# Fitting a nanobody to an ArsR-type helix-turn-helix protein

This site on a bacterial HTH ArsR-type domain-containing protein posed a mixed chemical problem. Its largely helical surface set methionine, alanine and phenylalanine beside polar and charged groups, so a nanobody had to cover greasy side chains without stranding their hydrogen-bonding neighbours.

Target sequence: MHAAQSRTDEQLRALADPTRRAIVAMVAQGEHPAGRIAESFAMTRPAVSRHLRVLRLAGLIAMREDGTQKLYTADLDTLRALSTWFAGFWDTGLPRLKDLAETEAKST

Starting nanobody: EVQLVESGGGLVQAGGSLGLSCSASGLTFRVLYTGWYRQAPGKQREFVARIFSGGSTDYADTVKGRFTISRDNAKNTVYLQMNSLKPEDTAVYYCSSLTGSASTYWGQGTLVTVSS

Computed backbone of the complex, before any changes:
Amino acid sequence: MHAAQSRTDEQLRALADPTRRAIVAMVAQGEHPAGRIAESFAMTRPAVSRHLRVLRLAGLIAMREDGTQKLYTADLDTLRALSTWFAGFWDTGLPRLKDLAETEAKST
Amino acid sequence: EVQLVESGGGLVQAGGSLGLSCSASGLTFRVLYTGWYRQAPGKQREFVARIFSGGSTDYADTVKGRFTISRDNAKNTVYLQMNSLKPEDTAVYYCSSLTGSASTYWGQGTLVTVSS
Repeated sequence: MHAAQSRTDEQLRALADPTRRAIVAMVAQGEHPAGRIAESFAMTRPAVSRHLRVLRLAGLIAMREDGTQKLYTADLDTLRALSTWFAGFWDTGLPRLKDLAETEAKST
Repeated sequence: EVQLVESGGGLVQAGGSLGLSCSASGLTFRVLYTGWYRQAPGKQREFVARIFSGGSTDYADTVKGRFTISRDNAKNTVYLQMNSLKPEDTAVYYCSSLTGSASTYWGQGTLVTVSS
């Protein structure tokens, strides 16, 4: 699926902001309403809502409604995909581990 | 250098009480929350309680009504009062803080053993 590559730019732009990185870290530990996020950062509700919108549009957080309250959580599958993308820069281990395992098996 | 140091762990009999504390030093960024987590032998670490900088709190369902998290900002210390302890509360208890730099810090852990 090519969506992961096209979303990587959006995700990196969204995470270039220190406040948004800390928001993602906070909501990775469970669901939180926007009010709690605003109070924790000592920010206004509109300022937090703007950050939450950017993160949601990048797919890094999800929102669900619970009555009149909007609850935010990290999209852990998206964060794992981004982590895997980073690992690809230096990770030659799978081909090399496969080669070593096949070499070892043949010499037995 | 940010350090979190837990204290107050020990052996306590079922039905008893124990208070844990988590002292923080070296903090240079706003603390967004401080929480307690626990890990029993052979089990995954699980959330216990956390207190947010705005004063609101969260508790795991398994500890609601028995545990109380609180904070003394003058001492940079977060407390976990544990009442009505059960053998299944036996675990290493860790404190953890998330700061505005998006960094998570962990203490070394303190062992709580609840005997039946």

All structures and binding outcomes here were computed, not measured. Numbering is sequential along each chain and follows no antibody scheme. Each variant was built on the baseline, the best design up to that point.

## 1. F52Y and G54R

In the binder's CDR2, F52 lay against target M26, H32 and R36, while G54 grazed target E39. It would seem from the prediction that these swaps left affinity lower. Y52 added a hydrogen bond to target H32 and R54 leaned on E39, but binder S53 and S56 lost their bonds to target S40 and R36. Replacing the flexible glycine may have shifted the loop.

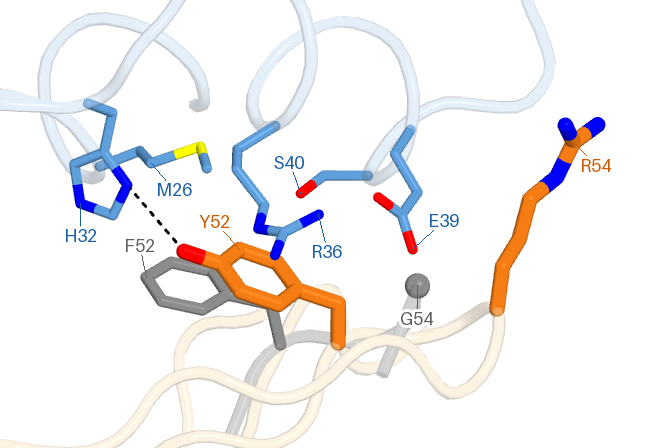
F52Y and G54R beside target M26, H32, R36 and E39, with old side chains gray, new ones orange and target residues blue. The close-ups each come from a single predicted structure, whose polar contacts are dashed; the description keeps to bonds found in a majority of the models.

## 2. Y33E and L98F

Binder Y33 in CDR1 touched target M26 and Q29, and L98 in CDR3 touched target A25 and M26. Under these swaps, predicted binding was far worse. No reliable pose emerged. A charge beside methionine, or a ring too bulky for the helix face, could have been responsible.

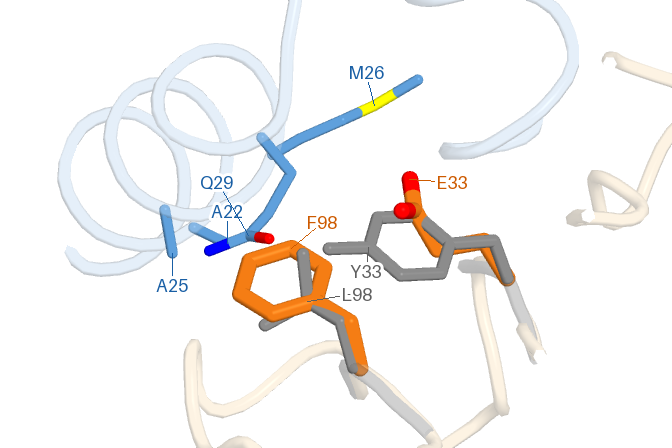
Y33E and L98F overlaid on the earlier pose, near target A25, M26 and Q29.

## 3. Y33F and T34V

Binder Y33 rested on target M26 and Q29, while its neighbour T34 had no consistent contact. For this variant, expected binding was about on par with the baseline's, and neither swap was kept. F33 held both contacts, suggesting that the hydroxyl was dispensable, and binder framework residue Y37 gained a hydrogen bond to target Q29.

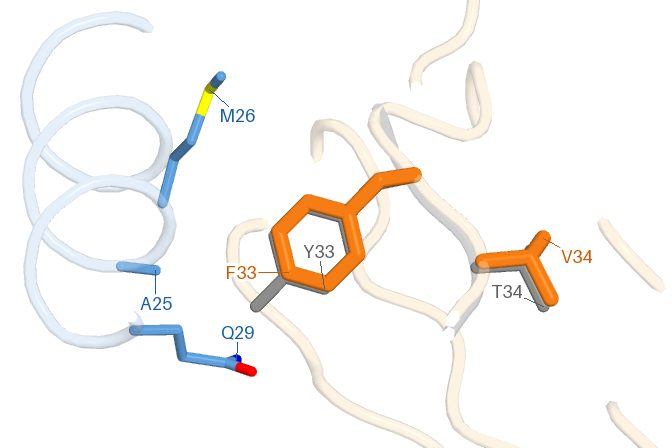
Y33F and T34V with target A25, M26 and Q29.

## 4. L98Y and T99L

In CDR3, L98 covered target A25 and M26, and T99 brushed target A22. The prediction for the pair: a far worse binder. The nanobody could not be placed with confidence. This second aromatic at position 98 hinted at limited room, although neither ring was tried alone.

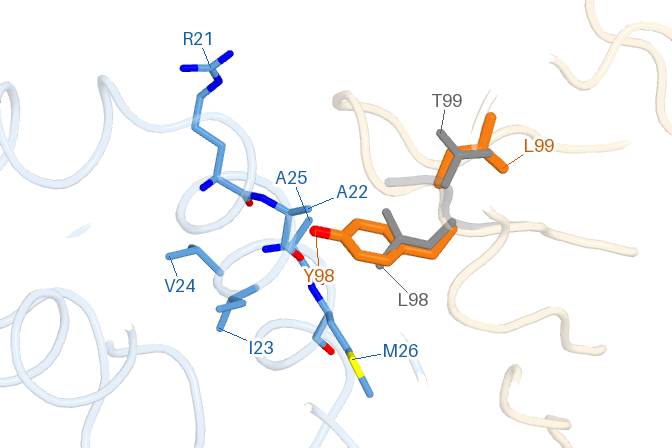
L98Y and T99L overlaid on the earlier pose, along target R21 to M26.

## 5. L32M and A102P

Binder L32 in CDR1 sat against target S40 and F41, and A102 in CDR3 against target R21 and A22. Relative to the baseline, the variant was predicted to bind far worse. Its pose was uncertain. Proline may have constrained CDR3 awkwardly, or flexible methionine may have fitted less well than leucine.

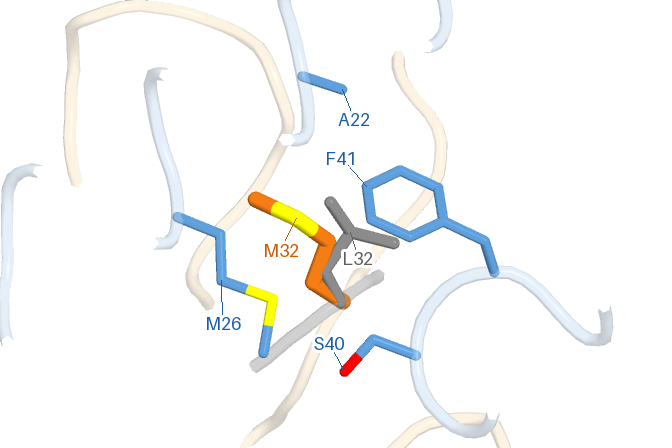
L32M with target A22, M26, S40 and F41.

## 6. R30D and F52L

Binder R30 in CDR1 hydrogen-bonded to the target's S40 backbone and touched its F41, while binder F52 spanned target M26, H32 and R36. Modelled binding after these swaps was far weaker. There was no dependable pose to inspect, but shortening and reversing a charged side chain and removing a broad ring were both plausible costs.

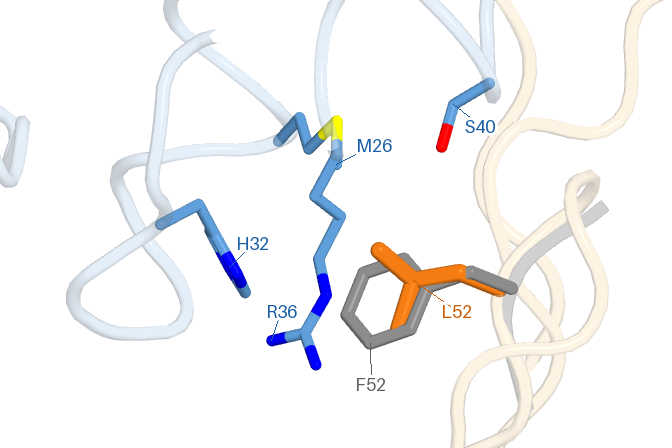
F52L overlaid on the earlier pose, near target M26, H32 and R36.

## 7. Y33F and G100S

Binder Y33 contacted target M26 and Q29, and G100 in CDR3 skimmed target P18 and A22. It would seem that this pair left predicted affinity much higher, and it became the baseline. F33 and S100 kept the same contacts, and binder Y37 again bonded to target Q29. The contrast with variant 3 suggested that S100 helped or that V34 had masked a benefit of F33. The contacts did not explain so large a gain.

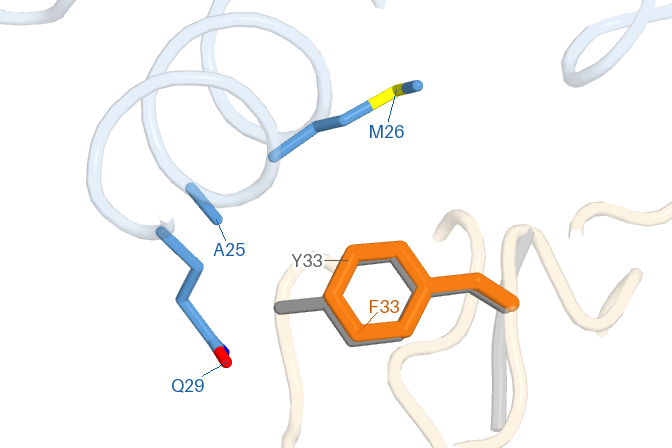
Y33F with target A25, M26 and Q29.

## 8. F52Y and L98V

Binder F52 met target M26, H32 and R36, while binder L98 met target A25 and M26. Under these swaps, computed binding was better, and both were carried forward.

Each retained its contacts, with Y52 adding a hydrogen bond to target H32 and V98 reaching target Q29. Binder L32, F33 and R50 gained contacts, while R30 and S56 gave some up. The new hydroxyl and compact valine may have allowed a closer fit. Since F52Y also appeared in variant 1, the outcome evidently depended on its partner swap.

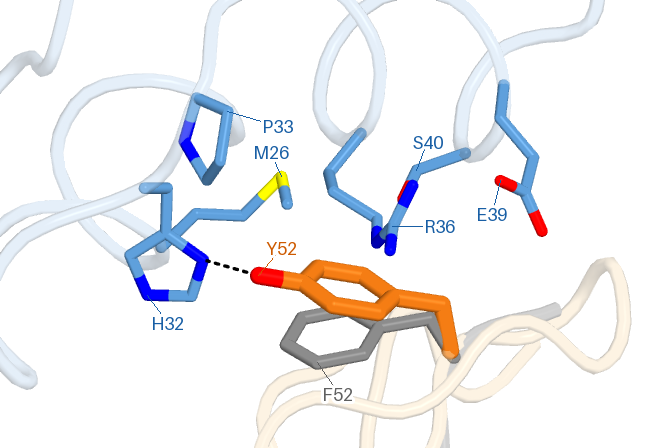
F52Y with target M26, H32 and R36.

## 9. Y52V and S56Q

Binder Y52 covered target M26, H32 and R36 and bonded to the histidine. Nearby in CDR2, S56 touched target R36 and hydrogen-bonded to E39 through both backbone and side chain. For this variant, expected binding was far weaker than the baseline's. No trustworthy pose resulted. Valine probably could not span the ring's footprint, and glutamine may have been too long to replace serine.

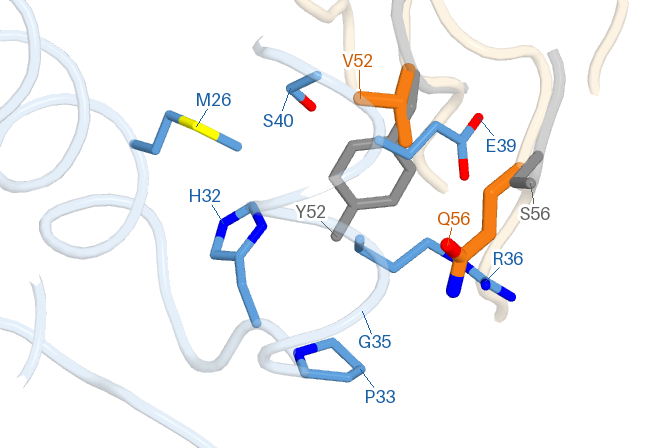
Y52V and S56Q overlaid on the earlier pose, near target M26, H32, R36 and E39.

## 10. F33L and G54L

Binder F33 lay across target M26, Q29 and H32, and the backbone of G54 bonded to target E39. The modelled result: a worse binder. L33 reached only M26. L54 touched E39, but the backbone bonds to it from binder positions 54 to 56 disappeared, as did binder R50's bond to target Q29. As in variant 1, a side chain at 54 may have disturbed the turn, here compounded by losing a ring.

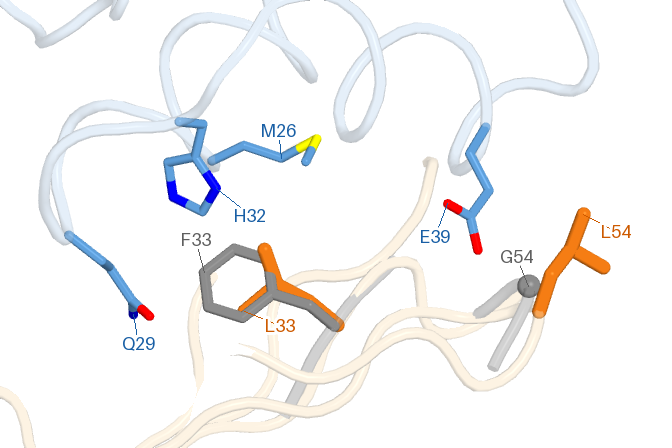
F33L and G54L with target M26, Q29, H32 and E39.

## 11. Y52L and A102G

Binder Y52 bridged target M26, H32 and R36, and A102 rested against target R21 and A22. Relative to the baseline, this variant was expected to bind far worse. Its placement was unresolved. Both swaps removed packing surface, and leucine could not supply the hydrogen bond to target H32, so either might have contributed.

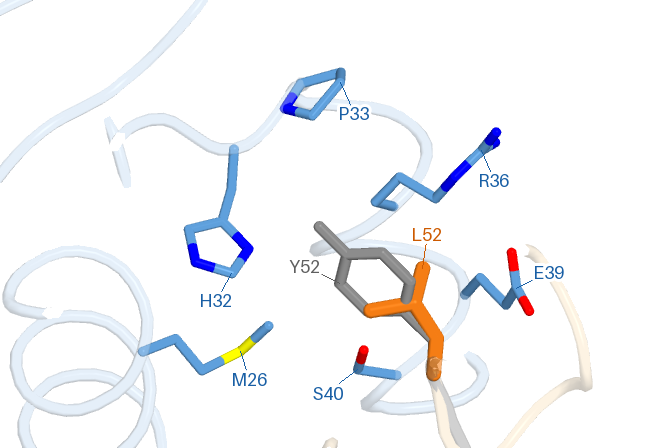
Y52L overlaid on the earlier pose, near target M26, H32 and R36.

## 12. F29S and R50Y

Binder F29 in CDR1 had no lasting target contact. R50 in CDR2 touched target H32 and bonded to the backbones of target Q29 and E31. Predicted binding after these swaps was stronger, and both entered the baseline.

Y50 kept the Q29 bond and H32 contact but not the E31 bond, while S29 stayed off the interface. Binder L32 traded its contact with target M26 for a backbone bond to S40, and binder T104 reached target Q29. A ring may have suited the histidine better than arginine did, or S29 may have acted indirectly through CDR1.

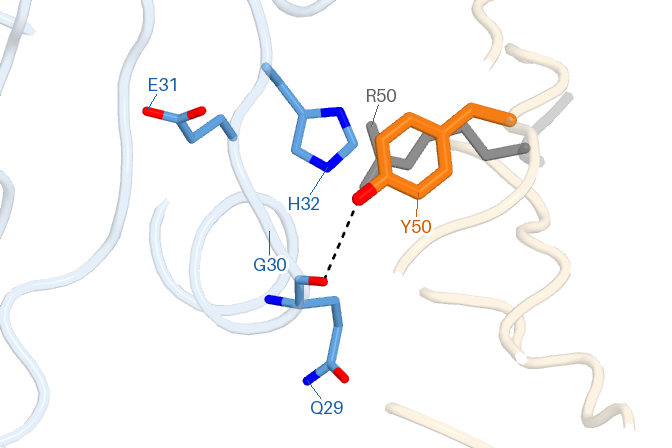
R50Y with target Q29, G30, E31 and H32.

## 13. G55T and D58I

In CDR2, the G55 backbone bonded to target E39, and D58 formed a salt bridge with target R36. It would seem that the swaps left modelled affinity far lower. No convincing pose was found. Isoleucine could not pair with arginine's charge, and branched threonine may have strained the turn.

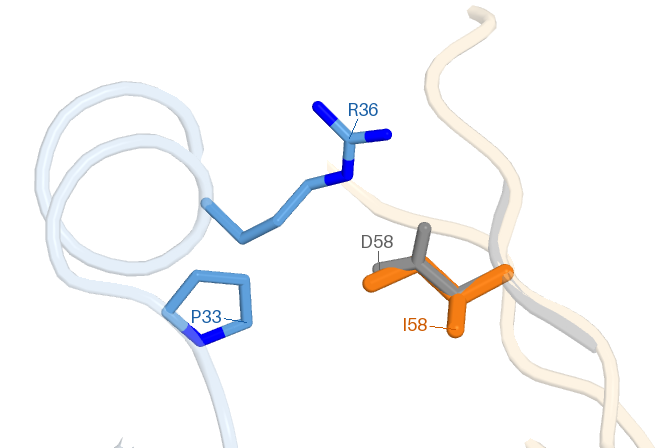
D58I overlaid on the earlier pose, near target P33 and R36.

## 14. Y50N and Y52W

Binder Y50 touched target H32 and bonded to the Q29 backbone, while binder Y52 bonded to H32 and also covered target M26 and R36. Under these swaps, predicted binding was far worse. N50 only grazed H32, W52 kept its packing without the hydrogen bond, and binder L32, F33 and Y37 each lost an interaction. A larger ring apparently could not make up for the thinner network around target Q29 and H32.

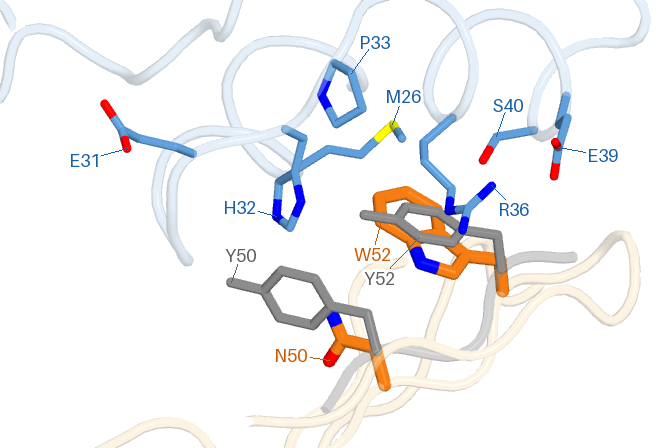
Y50N and Y52W with target M26, E31, H32 and R36.

## 15. Y52F and T57I

Binder Y52 hydrogen-bonded to target H32, and the backbone of T57 in CDR2 bonded to target R36. For this variant, expected binding was far weaker than the baseline's. No pose could be trusted. Earlier designs had docked with F52, so I57 may have unsettled the backbone, adding to any cost of the missing hydroxyl.

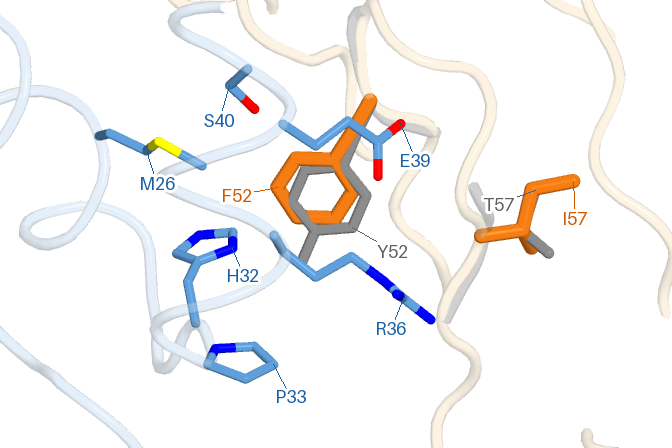
Y52F and T57I overlaid on the earlier pose, near target M26, H32 and R36.

## 16. D58V and A102L

Binder D58 paired with the charge of target R36, and A102 sat against target R21 and A22. The computed verdict: a far worse binder. V58 still touched R36 but formed no salt bridge, and L102 kept alanine's contacts while binder V98 lost target M26. The missing charge was a likely cause, consistent with variant 13, though leucine may also have displaced CDR3.

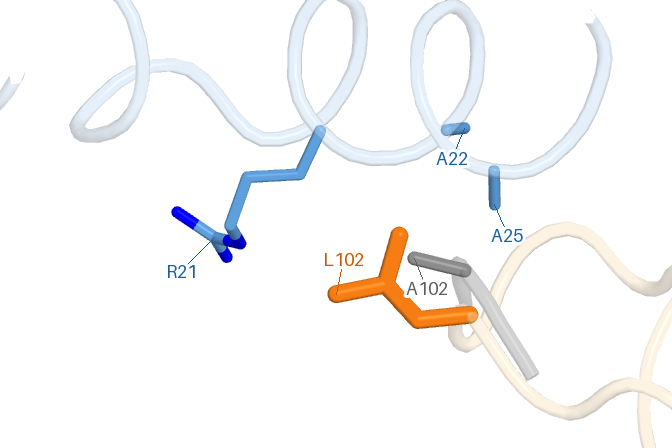
A102L with target R21, A22 and A25.

## The final design and what the target wants

The best design was variant 12, predicted to bind far better than the start, with a confidently modelled interface. It carried F29S, Y33F, R50Y, F52Y, L98V and G100S.

Final sequence: EVQLVESGGGLVQAGGSLGLSCSASGLTSRVLFTGWYRQAPGKQREFVAYIYSGGSTDYADTVKGRFTISRDNAKNTVYLQMNSLKPEDTAVYYCSSVTSSASTYWGQGTLVTVSS

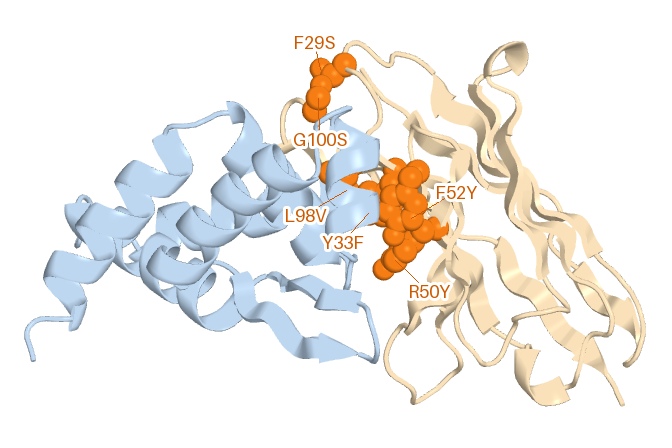
The whole final complex, with the target pale blue, the binder pale orange and side chains that differ from the start as orange spheres.

The predictions favored an aromatic cluster of binder F33, Y37, Y50 and Y52 around target M26, Q29 and H32, with the tyrosines also supplying hydrogen bonds. Beside it, they favored a small, polar CDR2 stretch: G54, G55 and S56 bonding to target E39, and the T57 backbone and acidic D58 holding target R36. Compact binder V98 and A102 suited the target helix from R21 to M26, while binder R30, L32 and S53 held target S40. Binder S29 and S100 accompanied gains with little or no direct contact.

Because swaps came in pairs, individual preferences remained inferences. On that footing, the predictions argued against aliphatic residues at binder position 52, losing the ring at 33 or 50, replacing the CDR2 glycines, removing the charge at 58, placing rings at 98, and exchanging A102 for proline, glycine or leucine.